# Fitting a nanobody to a YcfA family protein

A protein surface that mixes charged, polar and nonpolar groups poses a chemical problem. A binder gains by covering the nonpolar patches, but any polar group it strips of water needs a new partner. Here the target is a bacterial YcfA family protein and the binder is a 122-residue nanobody.

Target sequence: MFLAKYVTLSVTEIPPVQRSGSMKVREVINRLETDGWYLARTKGSHRQFKHPDKTGTVTVSGKPNVDVPIGTLKNIWRQAQLEEE

Starting nanobody: QVQLVESGGGLVQAGGSLRLSCAASGSISGVLFMGWYRQAPGKQRELVAVIFSNGKTNYADSVEGRSTISSDNAKNTVYLQLSSLKPEDTAVYYCNARLLNPSYPYWTDKYWGQGTQVTVSS

The predicted pose of the binder on its target:
């Protein structure tokens, strides 16, 4: 449990964000969490995530097993600062 | 295979303090962050505090200034110190851990404790 200071997440161990295809809401949330985004607040169907080292918030809405539209997904990655080129 | 056991809950008068403990056991590897959530009757579970693998912390607005999350690596234990307790802090408090899945790195394994009741009387 508090082996946290002995665990280092390297860039090669964290998969890149998906640029095409579909992702479920739960998969988007899991990817955010692996980067360090945590659920800070829920307002209705909107989940607001915060990060200890990044400014801003990321909002993810919808039921866990619903596909996230590609435009929404791209916006989520931009908000999360997880864009790869 | 991680097990989380909360302790330290109980009945306390308003203005009092409690320290909650979350002892972890099992195959602890790849902890991303751990946190405390709480759920009052008729309400959704809400964040109280979170501690990250790099030691950084964050708090819900409702408890900021009245709570401290900390860890003891030697005991595999995360603590939540609550002070200046109010009746609205009455809830079941749950420990939560997010670990990197060793077989699929962008999946997190989520573990919850059984919860510990905190009751604040006026």

All structures and binding effects described here are computed, not measured. Residues are numbered sequentially along each chain, without an antibody numbering scheme. Each mutant is built on the baseline, the best design so far, and compared with it. Substitutions always refer to the nanobody.

## S53T

Ser53 in CDR2 has no assignable contacts, because the starting nanobody lacks a reliable modelled position on the target. With threonine, predicted binding is essentially unchanged. The extra methyl group leaves the placement just as uncertain, and serine stays.

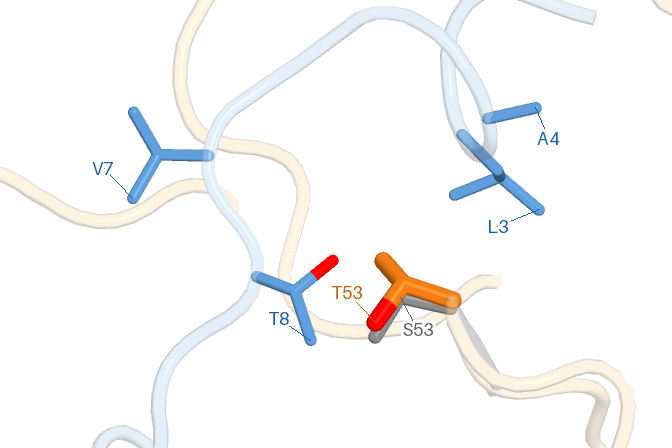
S53T near target Leu3, Ala4, Val7 and Thr8, with the old side chain in gray, the new one in orange and target residues in blue. In every panel, a dashed line is a polar contact in that particular model; only those that persist from model to model count as bonds in the text.

## Y106W

This substitution enlarges the aromatic ring of CDR3's Tyr106, whose partners are likewise unknown. Computed binding holds about level. No dependable complex emerges, and the baseline stands.

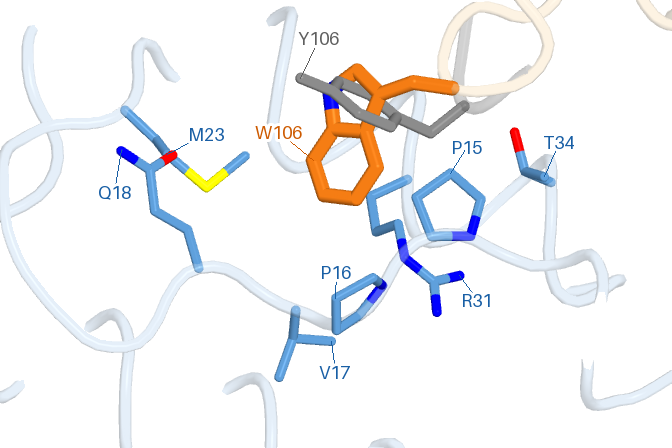
Y106W, with target residues including Pro15, Arg31 and Thr34.

## F33L + L100D + P105L

Phe33 lies in CDR1, and Leu100 and Pro105 in CDR3, none with established contacts. The mutant underperforms in silico and is dropped. It loses an aromatic ring, gains a negative charge and frees the backbone at a proline, but without a trustworthy structure the cause cannot be identified.

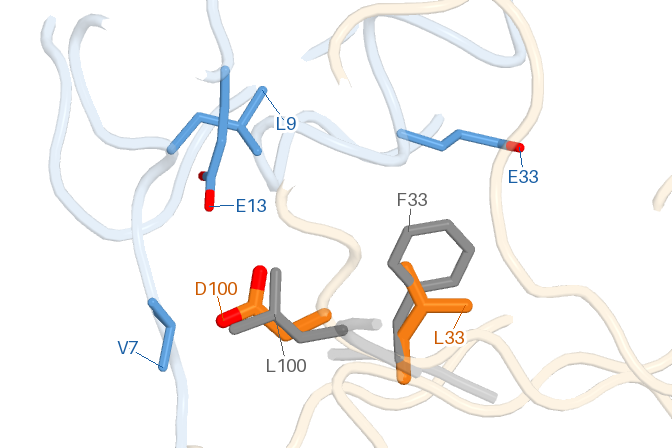
L100D and F33L with target Val7, Leu9, Glu13 and Glu33, the old binder overlaid on the new pose.

## F33Y + W107D

Phe33 gains a hydroxyl, while Trp107 in CDR3 becomes a small acid. Neither original residue has a defined partner. Predicted binding is reduced, and the pair is set aside. The complex remains unresolved, so the loss cannot be assigned to either substitution.

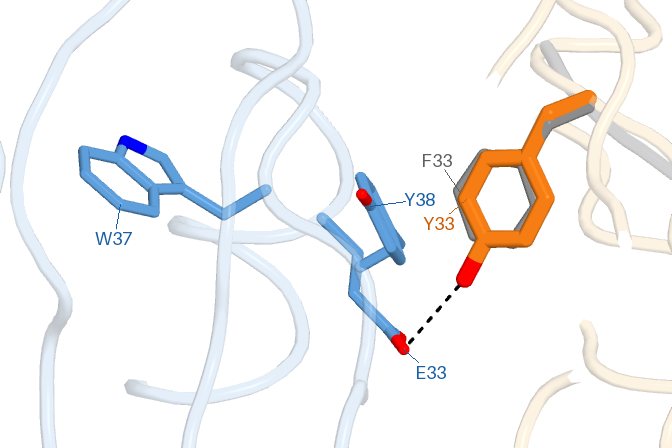
F33Y beside target Glu33, Trp37 and Tyr38.

## V31L + I51P + S53I

These substitutions affect Val31 in CDR1 and Ile51 and Ser53 in CDR2, again with no known contacts. Computed binding goes down, and none is kept. Proline removes a backbone hydrogen-bond donor and might distort CDR2, although the uncertain model cannot confirm this.

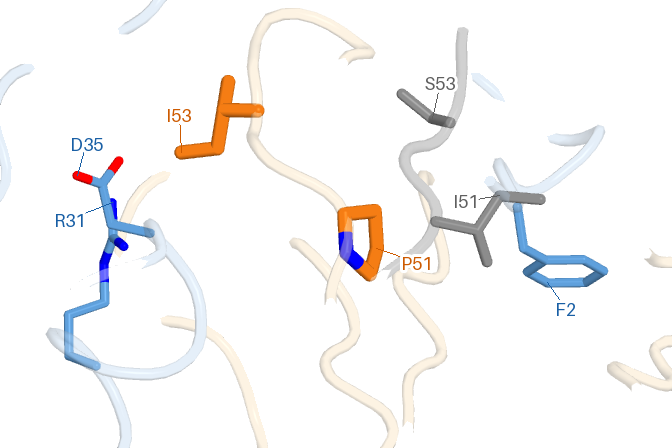
S53I and I51P with target Phe2, Arg31 and Asp35, the old binder overlaid on the new pose.

## I28V + P105M + Y106H

Ile28 in CDR1 shrinks, and Pro105 and Tyr106 in CDR3 change character. None has a defined role in binding. The mutant performs about like the baseline in silico. Its placement is still ambiguous, so the starting sequence continues.

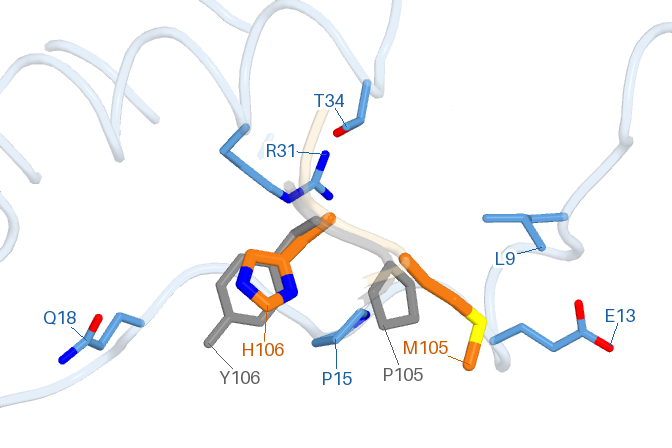
Y106H and P105M among target residues including Pro15, Arg31 and Thr34.

## L100R

Leu100, a nonpolar CDR3 residue with no identified partner, becomes a long, positively charged arginine. Predicted binding is greatly improved, and this mutant becomes the baseline.

The nanobody now takes up a well-defined position, with Arg100 hydrogen-bonding to the backbone of target Thr34, a helix residue. Arginine can donate hydrogen bonds to an exposed carbonyl, which leucine's side chain cannot, and this probably helps anchor CDR3. The earlier aspartate could not do so either, although it came with other substitutions.

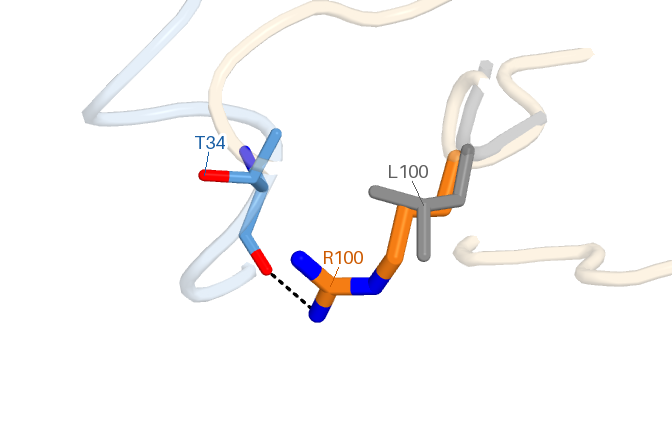
L100R and target Thr34, the old binder overlaid on the new pose.

## N58Y + Y106E

In CDR2, Asn58 packs against target Tyr38 and hydrogen-bonds to it, while the nanobody's Tyr106 rests on target Arg31. Replacing both is expected to reduce affinity sharply, and the baseline is retained.

Tyr58 contacts target Tyr38 and Pro52, hydrogen-bonding to the latter's backbone, and Glu106 still touches Arg31. However, the nanobody shifts. Its Thr108 gains a backbone hydrogen bond to target Thr34 but loses its bond to Glu33, Arg100 releases Thr34, and Trp107 leaves Arg26. The new local contacts apparently cannot repay these losses, though either substitution could be responsible.

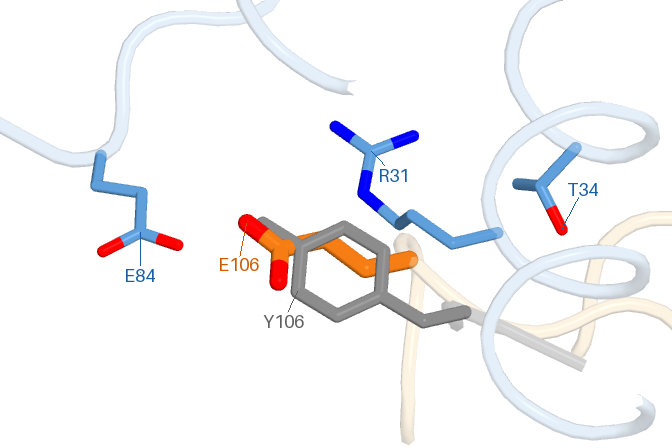
Y106E with target Arg31, Thr34 and Glu84.

## G30N + V31L + W107D

Gly30 and Val31 in CDR1 make no lasting target contact, whereas Trp107 lies against target Arg26, Glu27 and Asn30. The mutant outperforms the baseline in silico, and all three substitutions are carried forward.

The new CDR1 residues also make no stable contact, and Asp107 only grazes target Asn30 and Thr34. The pose moves, costing the nanobody's Thr108 a backbone hydrogen bond to target Asn30. These contacts do not explain the gain. V31L and W107D each appeared in a rejected combination earlier, a reminder that a group's result says little about any one member.

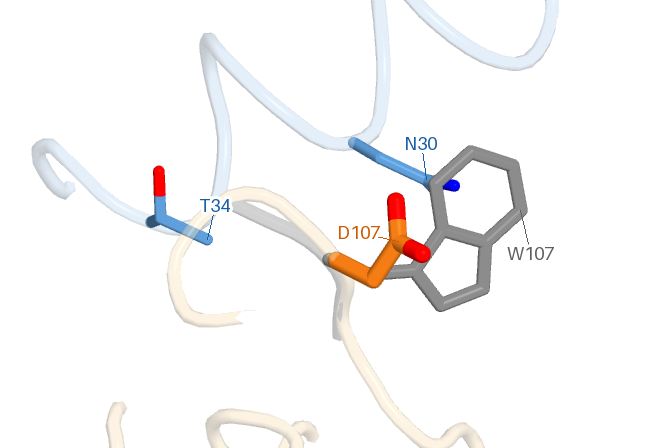
W107D with target Asn30 and Thr34, the old binder overlaid on the new pose.

## F33Y

The nanobody's Phe33 now sits against target Glu33 and Tyr38, between helix and strand. When it alone becomes tyrosine, computed binding falls steeply, so phenylalanine stays.

The complex loses its defined pose over a single added hydroxyl. A likely explanation is a snug site with neither room nor a partner for that group. A need for phenylalanine's exact shape would also fit the earlier mutants containing Leu33 or Tyr33.

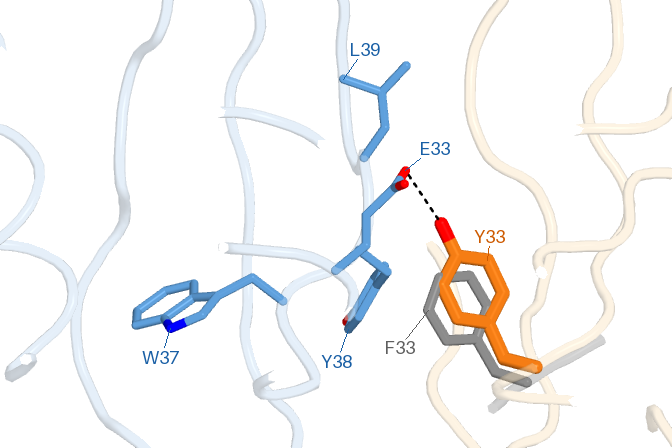
F33Y with target Glu33, Trp37, Tyr38 and Leu39.

## Y106F

Here a hydroxyl is removed from Tyr106, which contacts target Arg31. Predicted binding is effectively unchanged, and tyrosine is retained. Phe106 keeps the Arg31 contact and adds target Pro15, while framework Gln44 picks up target Thr42. The hydroxyl seems dispensable, and extra contacts need not bring a predicted benefit.

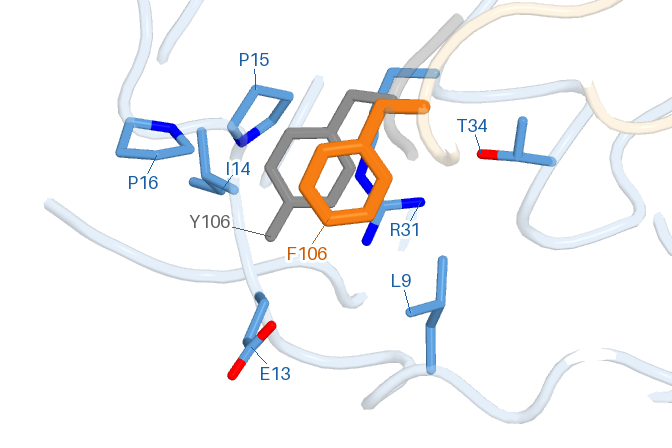
Y106F among target residues including Pro15, Arg31 and Thr34.

## L32H + V50W + N58E

Leu32 in CDR1 touches target Thr34, and Val50 and Asn58 in CDR2 both adjoin target Tyr38. Together, the substitutions are expected to reduce affinity severely and are discarded. No reliable pose survives. Tryptophan may crowd Tyr38, or the new polar groups may be poorly accommodated, but these effects cannot be separated.

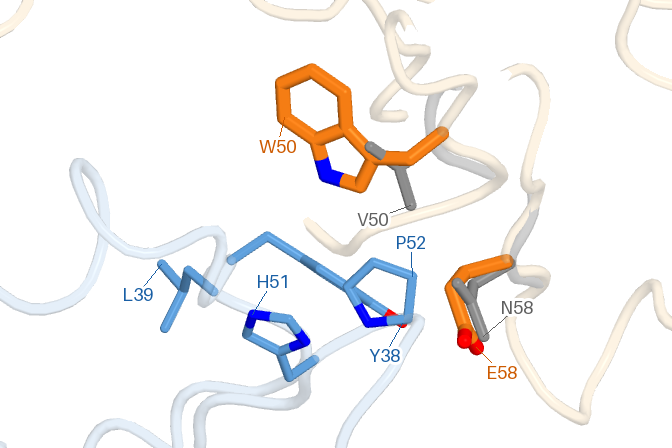
N58E and V50W with target Tyr38, Leu39, His51 and Pro52.

## N58A + R98V

Asn58 contacts target Tyr38, while Arg98 in CDR3 packs against target Glu33 and forms a salt bridge with it. With smaller, nonpolar residues at both positions, computed binding goes up, and the pair enters the baseline.

Ala58 still touches Tyr38, and Val98 still touches Glu33, without the salt bridge. As the nanobody repositions, its Tyr37 meets target Leu39, Thr108 packs against target Asn30, and Lys110 reaches Glu33. Smaller side chains plausibly let the surfaces settle together. That would fit the poorer mutants with tyrosine or glutamate at 58, although no mutant isolates this position.

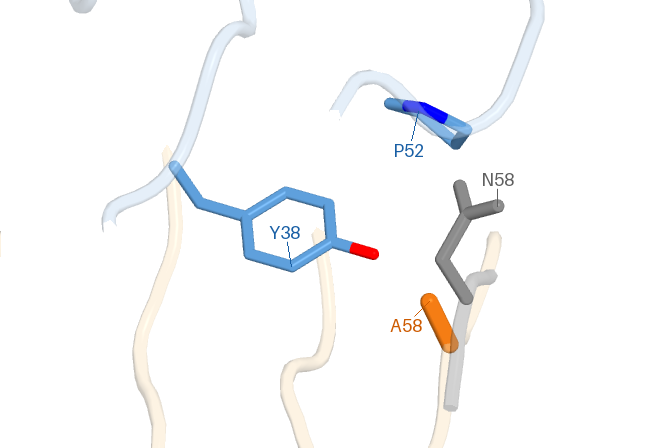
N58A with target Tyr38 and Pro52.

## L32T

Leu32, which rests on target Thr34, becomes shorter and more polar. Predicted binding is reduced, so leucine remains. Thr32 merely brushes target Glu33, and the neighboring Phe33 loses its own contact with that glutamate. Leucine's nonpolar reach probably helps seat this part of CDR1 against the helix.

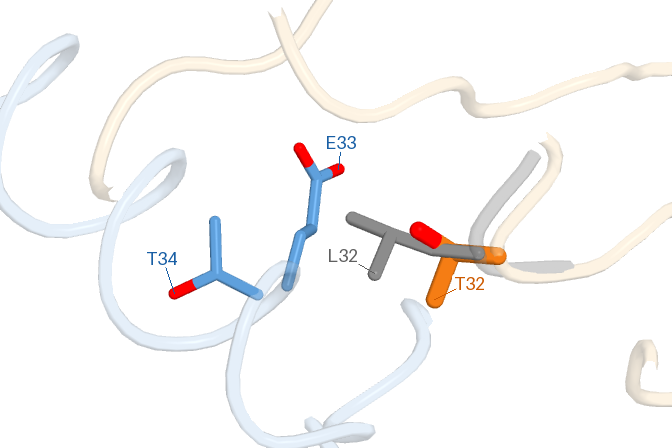
L32T with target Glu33 and Thr34.

## T108R

Thr108 in CDR3 packs against target Asn30 and Glu33 and hydrogen-bonds to both. Arginine here underperforms by a wide margin in silico and is not adopted.

Arg108 touches target Asn30 and Thr34 and hydrogen-bonds to Thr34, but makes no salt bridge with Glu33. The pose shifts, separating the nanobody's Leu32 and Arg100 from Thr34, and Val98 from Glu33. The long side chain seems to displace its neighbors where compact threonine fits among them.

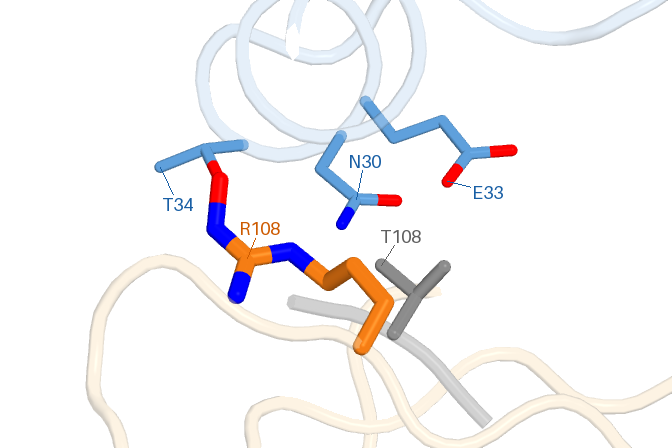
T108R with target Asn30, Glu33 and Thr34.

## N54D

Asn54 in CDR2 has no persistent target contact. Making it an aspartate leaves computed binding about where it was, and asparagine is kept. Asp54 also finds no regular partner, which probably explains why the added charge matters so little.

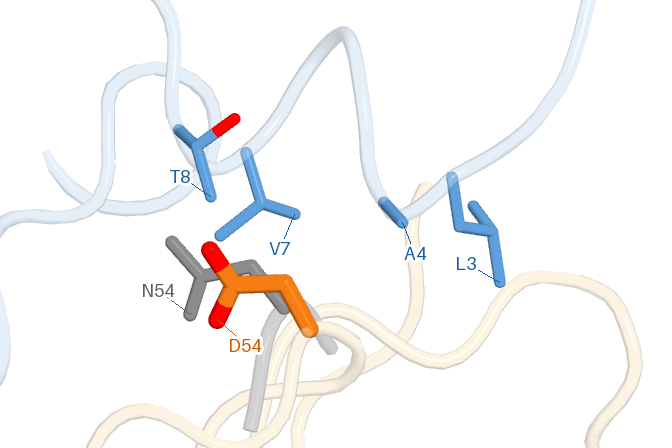
N54D with target Leu3, Ala4, Val7 and Thr8.

## The resulting design and its interface

The best design carries G30N + V31L + N58A + R98V + L100R + W107D. Its predicted binding is greatly improved over the start, and its interface is modelled with confidence.

Final nanobody: QVQLVESGGGLVQAGGSLRLSCAASGSISNLLFMGWYRQAPGKQRELVAVIFSNGKTAYADSVEGRSTISSDNAKNTVYLQLSSLKPEDTAVYYCNAVLRNPSYPYDTDKYWGQGTQVTVSS

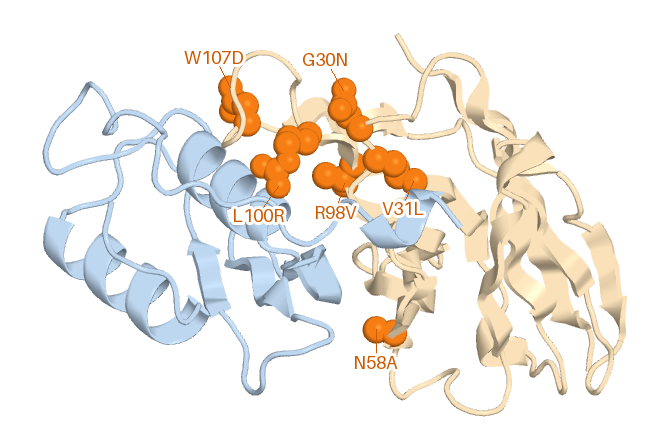
The whole final complex, with the target in pale blue, the nanobody in pale orange and side chains that differ from the start as orange spheres.

Along the target's helix, the predictions favor precisely placed hydrogen bonds flanked by nonpolar packing. Arginine at nanobody position 100 reaches the Thr34 backbone, and leucine at 32 covers the same residue. A compact threonine at 108 bonds to Asn30 and Glu33. Val98 packs against Glu33, while Lys110 supplies its salt bridge. Position 106, beside target Arg31, accepts tyrosine or phenylalanine.

Around target Tyr38, the favored surface is nonpolar, formed by the nanobody's Phe33, Leu47, Val50, Phe52 and Ala58. Framework Tyr37 and Leu47 hydrogen-bond to the backbone of target Leu39 and Ala40, respectively, and CDR2's Lys56 pairs with target Asp53, though no mutant tests those bonds.

The predictions argue against a hydroxyl on Phe33, a short polar residue at 32 and a long arginine at 108. Less certainly, they disfavor bulk or charge at 50 and 58. Overall, they favor side chains that let the nanobody meet helix and strand together, even at the cost of an individual contact.